Biochemist: The target is chloroplastic protein CutA from Arabidopsis thaliana: MEESSKTVPSIVVYVTVPNREAGKKLANSIVQEKLAACVNIVPGIESVYEWEGKVQSDSEELLIIKTRQSLLEPLTEHVNANHEYDVPEVIALPITGGSDKYLEWLKNSTRN

The starting antibody Fv, numbered sequentially along its heavy (H:) and light (L:) chains, is: VH: QVQLVQSGAEVKKPGASVKVSCKASGYSFTRYGIHWVRQAPGQGLEWMGRISPRLGITKYAPRLQDRVTMTRDTSTSTVYMELSSLRSEDTAVYYCARRGIFGDFYWGQGTTVTVSS VL: DVVMTQSPLSLPVTLGQPASISCKSSQSLVARSGKTYLNWFQQRPGQSPRRLIYEASSRDSGVPDRFSGSGSGTDFTLKISRVEAEDVGVYYCMQRLQGLLTFGQGTRLEIK

A model of the two together, with the target as the first chain:
């Protein structure tokens, strides 16, 4: 039986982008390189933060990237090399569970 | 809308220094690196270096690193490029450029610096 | 330091005919991810440079399909399948390995 080998440790990675065009280009590149199985592009987010003593707000879009834990480093390198931000946001959260068929598809759609 | 507006043309003598400004607008200034590229008359493009505006971290082309200094003022969204010990071969149009996706750029209008004795 | 060498430096072409520009780098431009960090730019007379091709072969949006890029490692080619009058200008390859940028010397394309 191969059930334990059908899935791998998986993560969700958040990356913010300045607009839809940038998000589409980066998402397509990430999927084409098999660095992720899927990238959702979530429009209309507001990023609120403090800079130099003042609270500021930016309009951005969010990439929700589903991939293997083992691909975090090459994915981060890819984003850092190609993102237009100087220091792009790349943060990961573990997928603690999910549908077995989806997680199997995630494994099969990404680099080993 | 991304805009990079550079300071006006300069005429300098050999041995002097020049400081060119580049004022950014239409985007979140501290999120994007700014590059400086120059082009001598009838010549190609030469990358001079870049500055990360958030931390002021710089990287310079090895050929110029002894003479170039890049700084920024986050309160005015402005970066500066200073080139010292000017020579006649430093005569060029100097561009600031904001990083775009996959190594693209948004260019300033250019600043002509003429070094003549 | 990476040295980028273009040939030819001057390229007179008859309208409607193909054009080909070579770019060689002194070092491989292939990142650890497997991506090739080679861009092509066009500078029309009196204008700032415009990107045509990124990652050696990916055409930027709004760039006519008569422009194509190819190559990997150290040897790269920009092709124009049928030269048009608006193609007059100087073409540059550029490498962006490790955050340092280097341009080729430029190839001046003219209609003869």
């Amino acid at each position: 039986m191969e059930e334990s080998s059908k899935t791998v440790p998986s993560i969700v990675v958040y990356v913010t982008v300045p607009n839809r065009e940038a998000g589409k280009k980066l998402a397509n590149s990430i999927v084409q390189e098999k660095l992720a199985a899927c990238v959702n592009i979530v429009p209309g987010i507001e990023s609120v933060y403090e800079w130099e003593g003042k609270v500021q707000s930016d309009s951005e879009e969010l990439l929700i990237i589903k991939t293997r834990q083992s691909l975090l480093e090459p994915l981060t390198e890819h984003v850092n090399a190609n993102h237009e931000y100087d220091v792009p946001e790349v943060i990961a959260l573990p997928i603690t569970g999910g549908s077995d068929k989806y997680l199997e598809w995630l494994k099969n759609s990404t680099r080993n | 809308q991304v805009q990079l507006v550079q300071s006006g043309a300069e005429v300098k003598k050999p041995g002097a220094s020049v400081k060119v400004s580049c004022k950014a607008s239409g985007y979140s200034f501290t999120r994007y690196g700014i590059h400086w590229v120059r082009q001598a008359p009838g010549q190609g493009l030469e990358w001079m270096g870049r500055i990360s505006p958030r931390l002021g971290i710089t990287k310079y082309a090895p050929r110029l690193q002894d003479r170039v200094t890049m700084t920024r003022d986050t309160s005015t969204s402005t970066v500066y490029m200073e080139l010292s010990s000017l020579r006649s071969e430093d005569t060029a149009v100097y561009y600031c450029a904001r990083r775009g996706i996959f190594g693209d750029f948004y260019w300033g209008q250019g600043t002509t610096v003429t070094v003549s004795s | 330091d990476v040295v980028m060498t273009q040939s030819p430096l001057s390229l007179p072409v008859t309208l409607g005919q193909p054009a080909s520009i070579s770019c060689k780098s002194s070092q491989s431009l292939v990142a650890r991810s497997g991506k090739t960090y080679l861009n092509w730019f066009q500078q029309r007379p009196g204008q700032s440079p415009r990107r045509l091709i990124y990652e050696a072969s990916s055409r930027d949006s709004g760039v006519p399909d008569r422009f194509s890029g190819s190559g990997s490692g150290t040897d790269f080619t920009l092709k124009i399948s049928r030269v048009e009058a608006e193609d007059v200008g100087v073409y540059y390859c550029m490498q962006r390995l490790q955050g340092l940028l280097t341009f080729g010397q430029g190839t001046r394309l003219e209609i003869k």

Structural biologist: Every structure here, and every gain, loss or tie in binding, is computed rather than measured.

Biochemist: Which way does binding move with tryptophan in place of H:Phe102 and glycine in place of L:Arg96?

Structural biologist: Downward: predicted binding deteriorates. The larger ring keeps its contacts and adds the target's Leu26, but glycine gives up arginine's hydrogen bonds to the target's Ala81 and Asn82. Either change could be responsible. The starting design remains our template, the best so far.

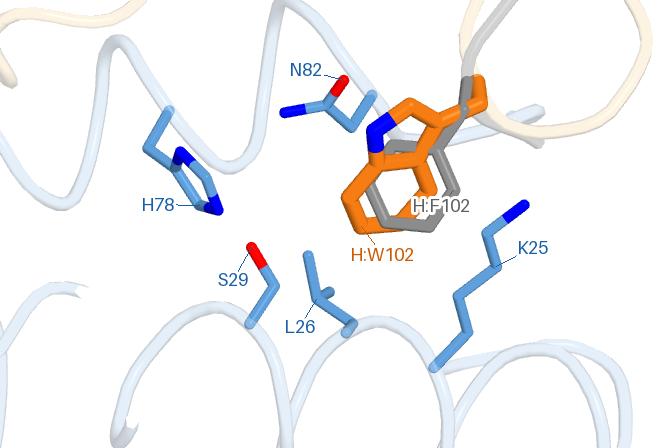
Tryptophan (orange) in place of H:Phe102 (gray), with target residues including Lys25, Leu26 and Asn82 (blue). Here and below, any dashes link polar atoms that lie close in one sampled model; the discussion ignores those that don't recur across predictions.

Biochemist: Upgrade or downgrade: asparagine in place of both H:Ser52 and H:Gly100, valine in place of H:Arg54, and histidine in place of L:Lys35?

Structural biologist: A predicted downgrade. Histidine trades a salt bridge with the target's Glu33 for hydrogen bonds to its Ser29 and His78. H:Asn52 and H:Val54 keep the same partners, while H:Asn100 only grazes the target. No single change can be blamed.

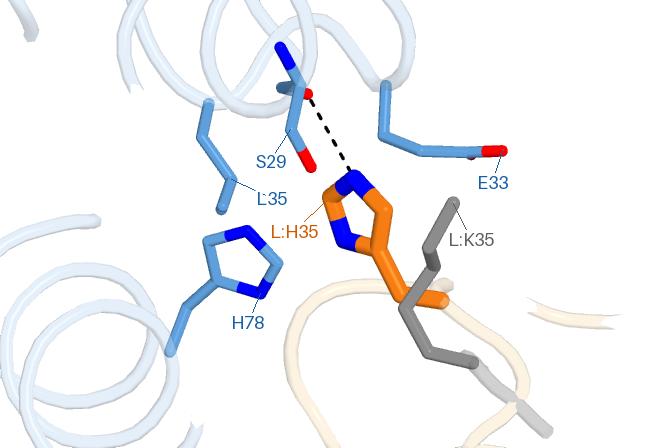
Histidine in place of L:Lys35, with target Ser29, Glu33, Leu35 and His78.

Biochemist: Does threonine in place of H:Gly100 make the antibody stickier?

Structural biologist: No, it is modelled as about equally sticky. Threonine hydrogen-bonds to the target's Glu84, which glycine hardly reaches, but H:Arg99 stops resting against that glutamate, perhaps cancelling the gain.

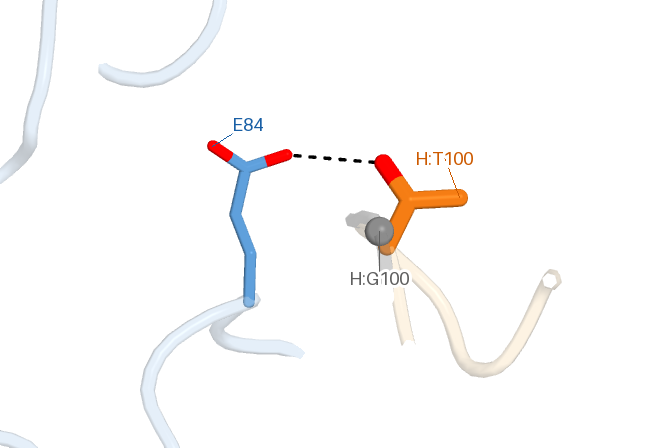
Threonine in place of H:Gly100, beside target Glu84.

Biochemist: Good or bad for binding: lysine in place of H:Arg99 and asparagine in place of L:Arg96?

Structural biologist: Bad, by the prediction. Lysine still donates hydrogen bonds to the target backbone, at Asn80 and His83 rather than Ala81 and His83. The short asparagine loses the bonds to the target's Ala81 and Asn82.

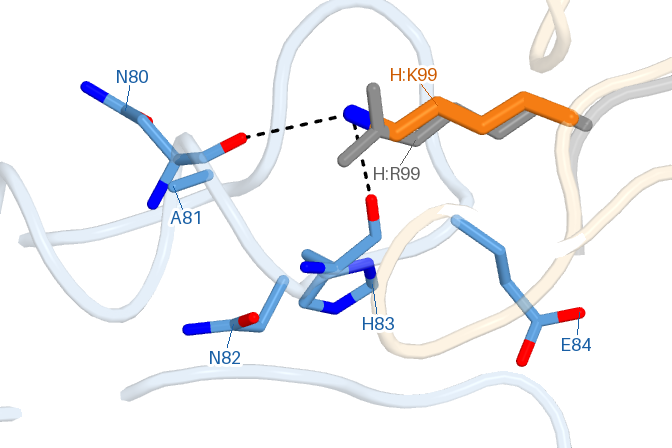
Lysine in place of H:Arg99, with target Asn80 through Glu84.

Biochemist: Which direction does binding take with only lysine in place of H:Arg99?

Structural biologist: No real shift is predicted. Lysine retains the contacts with the target's His83 and Glu84. That suggests the previous step suffers from asparagine at L:96, alone or in combination. The template is still the starting design.

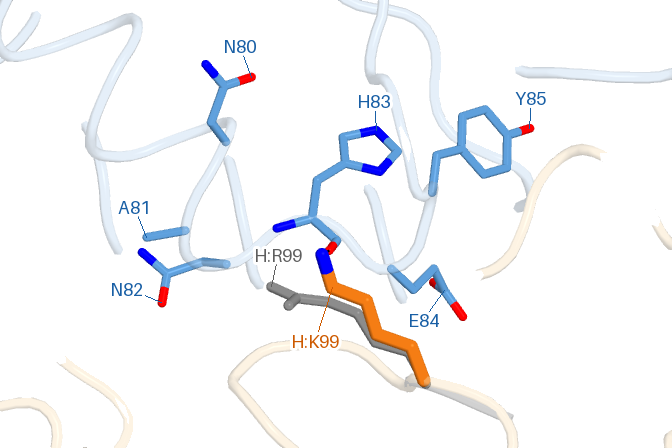
Lysine in place of H:Arg99, with target Asn80 through Tyr85.

Biochemist: Take isoleucine in place of H:Pro53, valine in place of H:Ile101, and alanine in place of both H:Thr58 and L:Lys35. Upgrade or downgrade?

Structural biologist: A large predicted upgrade, and all four enter the template. Unlike proline, isoleucine has a backbone NH, and the backbones of H:Ile53 and H:Gly33 now both bond to the target's Asp86. Valine lies against the target's Glu84 instead of its Ala22 and Lys25. L:Ala35 touches the target's Glu33 without the salt bridge, and H:58 makes no lasting contact either way. A better grip on Asp86 is a plausible explanation, though no change is isolated.

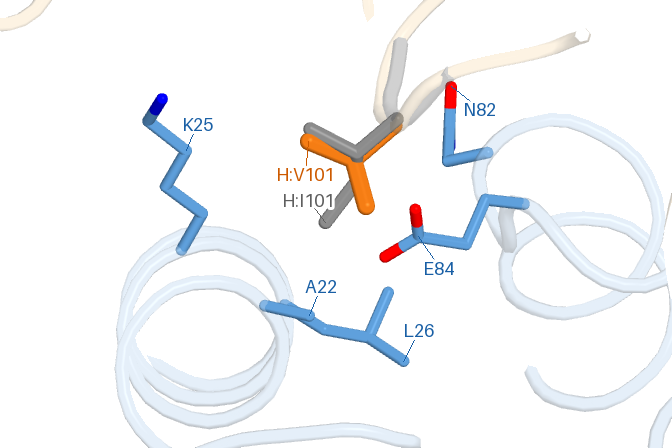
Valine in place of H:Ile101, with target residues including Ala22, Lys25 and Glu84.

Biochemist: Is it stickier with tyrosine in place of each of H:Arg99, H:Phe102 and L:Ser33, plus histidine in place of L:Arg32?

Structural biologist: No, far less sticky in the prediction. Removing the arginines costs hydrogen bonds to the target backbone at Asn80, His83 and Glu84, and salt bridges to its Glu73 and Glu77. Both new backbone bonds to its Asp86 also vanish. Fresh hydrogen bonds from H:Tyr102 and L:Tyr33 apparently cannot compensate.

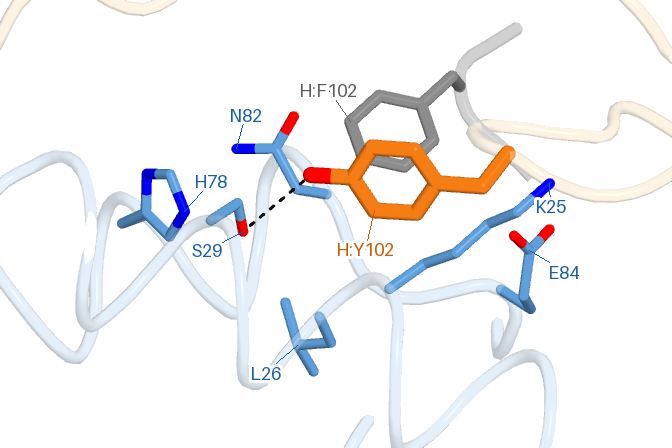
Tyrosine in place of H:Phe102 near target Lys25, Ser29 and Asn82, with the old binder superimposed on the new pose.

Biochemist: Is glutamine in place of both H:Thr30 and L:Tyr54 good or bad?

Structural biologist: Bad for predicted binding. H:Gln30 stays against the target's Trp51 and adds a hydrogen bond to its Tyr49, but L:Gln54 loses the ring's contact with its Lys25. Those two backbone bonds to Asp86 disappear again, which may contribute.

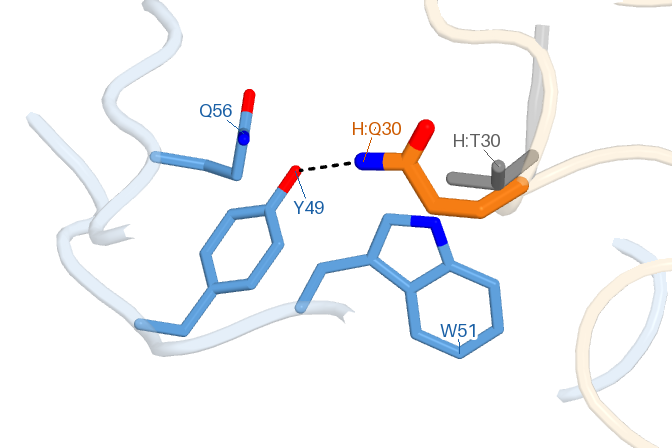
Glutamine in place of H:Thr30, with target Tyr49, Trp51 and Gln56.

Biochemist: Where does binding go with tyrosine in place of H:Val101 and isoleucine in place of L:Asp60?

Structural biologist: Sharply downward, as computed. Tyrosine reaches the target's Lys25, but isoleucine cannot keep aspartate's salt bridge to that lysine, and the same Asp86 bonds are lost. Added bulk, lost charge pairing or both may be at fault.

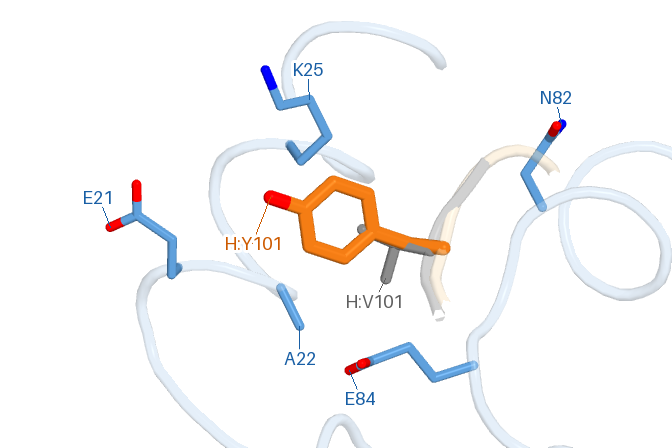
Tyrosine in place of H:Val101, with target residues including Lys25 and Glu84.

Biochemist: Is asparagine in place of H:Ser52, with histidine in place of L:Arg32, an upgrade or a downgrade?

Structural biologist: Neither; a predicted sideways move, so the template stands. Asparagine touches the target's Asp86 without serine's hydrogen bond. Histidine swaps salt bridges to the target's Glu73 and Glu77 for close contact and a hydrogen bond. A new salt bridge from H:Arg99 to Asp86 may help offset the losses.

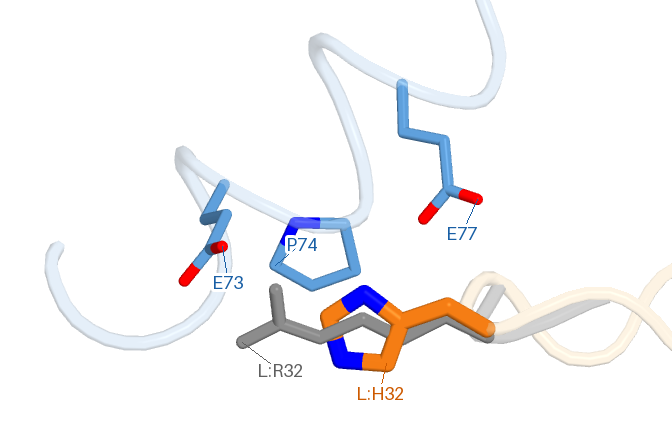
Histidine in place of L:Arg32, with target Glu73, Pro74 and Glu77.

Biochemist: Do asparagine in place of L:Ser58 and tyrosine in place of L:Arg96 make it stickier?

Structural biologist: Yes, predicted stickier, and both join the template. Tyrosine drops arginine's bond to the target's Ala81 but keeps one to its Asn82, which L:Tyr37 now also engages. L:Asn58 merely brushes the target's Gln32. Given the earlier glycine and asparagine at L:96, reaching Asn82 may matter more than charge, although this step cannot separate its two changes.

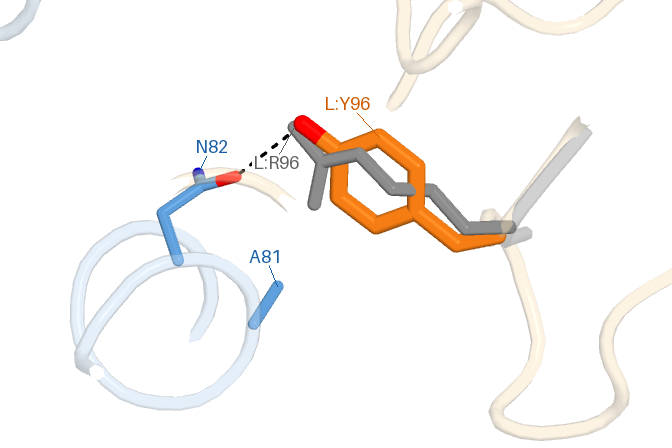
Tyrosine in place of L:Arg96, with target Ala81 and Asn82.

Biochemist: Good or bad for binding: threonine in place of H:Val101?

Structural biologist: Good, though the predicted gain is slight, and it is carried into the template. Both side chains sit against the target's Ala22 and Glu84, so the contacts don't explain it. A hydroxyl may simply suit the neighbouring glutamate better than a methyl.

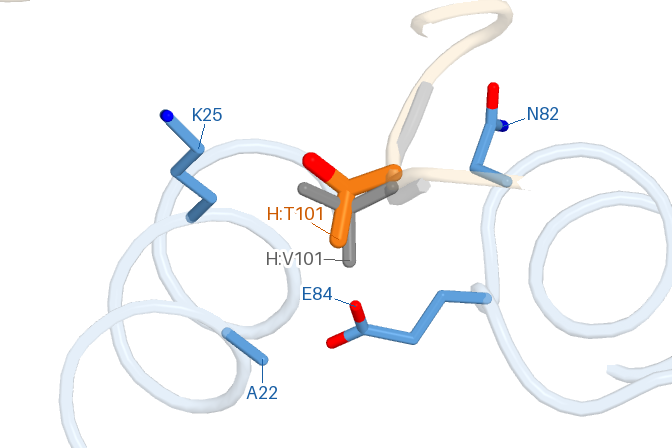
Threonine in place of H:Val101, with target Ala22, Lys25, Asn82 and Glu84.

Biochemist: Does binding rise or fall with valine in place of H:Arg31?

Structural biologist: It is expected to stay about level. Valine forfeits salt bridges to the target's Asp58 and Glu60, yet keeps the contact with its Tyr85 and the backbone bond to its Asp86. Those bridges may add little net benefit, since pairing charges means stripping water from them.

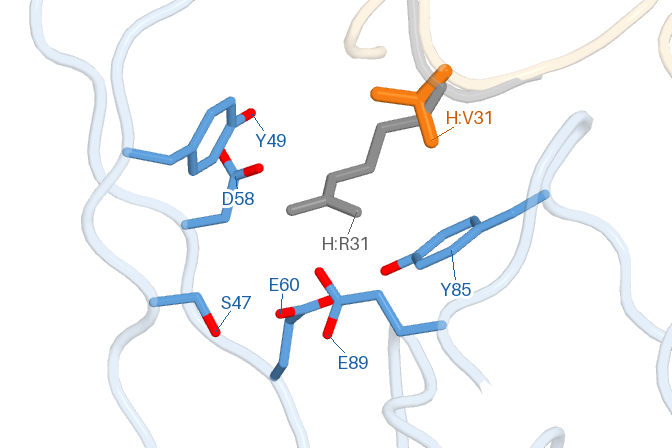
Valine in place of H:Arg31, with target residues including Asp58, Glu60 and Tyr85.

Biochemist: Upgrade or downgrade: histidine in place of H:Ile53?

Structural biologist: Neither, in the model. Isoleucine only skims the target's Asp86 in this template, while histidine bonds to it through the backbone. Both have the NH that proline lacks, so the side chain may be secondary.

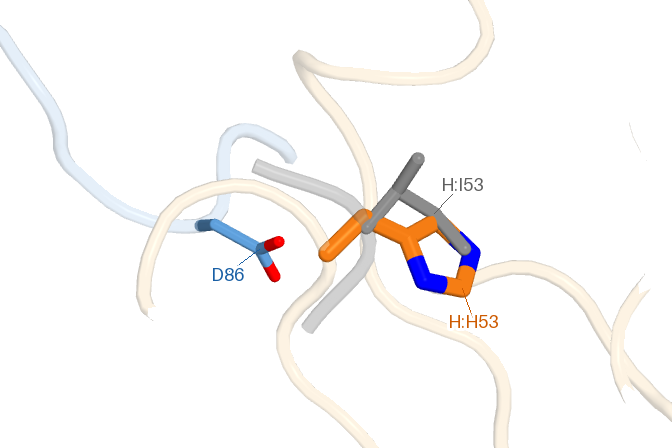
Histidine in place of H:Ile53, beside target Asp86.

Biochemist: Does histidine in place of L:Glu55 make it stickier?

Structural biologist: No, predicted stickiness is much the same. A hydrogen bond to the target's Ser29 gives way to one with its Asn82, seemingly an even exchange.

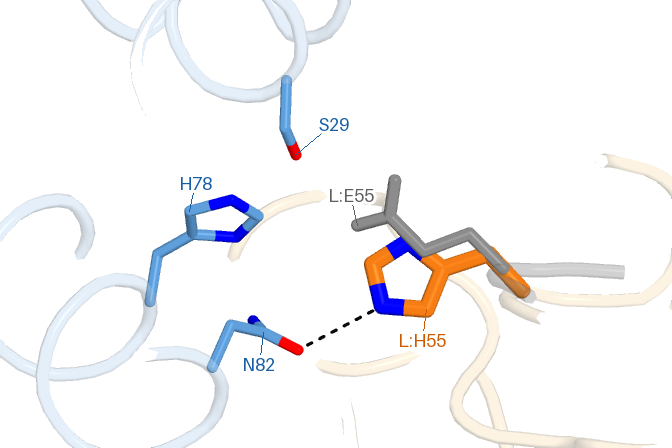
Histidine in place of L:Glu55, with target Ser29, His78 and Asn82.

Biochemist: Good or bad: threonine in place of H:Gly100 and tyrosine in place of H:Phe102?

Structural biologist: Very bad for computed binding. Threonine, like glycine, scarcely meets the target. Tyrosine keeps the ring contacts and adds hydrogen bonds to the target's Lys25 and Ser29, though H:Arg99 loses its bond to the target's Asn80. Threonine alone is neutral on an earlier template, so suspicion falls on tyrosine, whose hydroxyl may be costly to bury, but that is unproven.

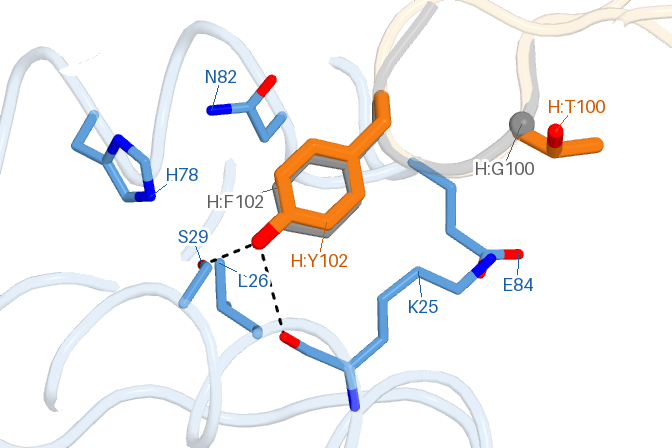
Tyrosine in place of H:Phe102 and threonine in place of H:Gly100, with target residues including Lys25, Ser29 and Glu84.

Biochemist: Which design comes out best overall?

Structural biologist: The template carrying H:Ile53, H:Ala58, H:Thr101, L:Ala35, L:Asn58 and L:Tyr96, predicted to bind far better than the start: VH: QVQLVQSGAEVKKPGASVKVSCKASGYSFTRYGIHWVRQAPGQGLEWMGRISIRLGIAKYAPRLQDRVTMTRDTSTSTVYMELSSLRSEDTAVYYCARRGTFGDFYWGQGTTVTVSS VL: DVVMTQSPLSLPVTLGQPASISCKSSQSLVARSGATYLNWFQQRPGQSPRRLIYEASNRDSGVPDRFSGSGSGTDFTLKISRVEAEDVGVYYCMQYLQGLLTFGQGTRLEIK

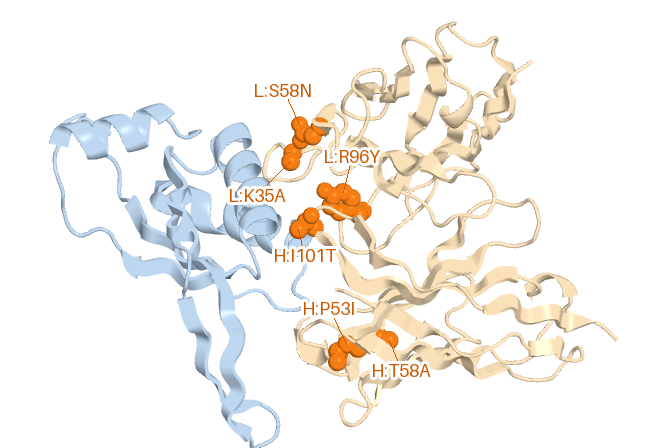
The final complex, with the target pale blue, the binder pale orange and side chains that differ from the start as orange spheres.

Biochemist: What does this target want from a binder?

Structural biologist: The predictions favor a close hold on the target's Asn80 to Asp86 stretch: arginine or lysine at H:99 bonding to its backbone, a hydrogen-bonding side chain at L:96 long enough to reach Asn82, and a backbone NH at H:53 near Asp86. They also favor phenylalanine at H:102 against the target's helical Lys25, Leu26 and Ser29, a compact threonine at H:101, and L:Tyr54 and L:Asp60 beside Lys25.

They disfavor short side chains at L:96, tyrosine at H:99 or H:101, and larger or more polar rings at H:102, though each warning comes from combined changes. H:31 and L:55 tolerate the replacements tried, and extra hydrogen bonds alone do not reliably improve predicted binding.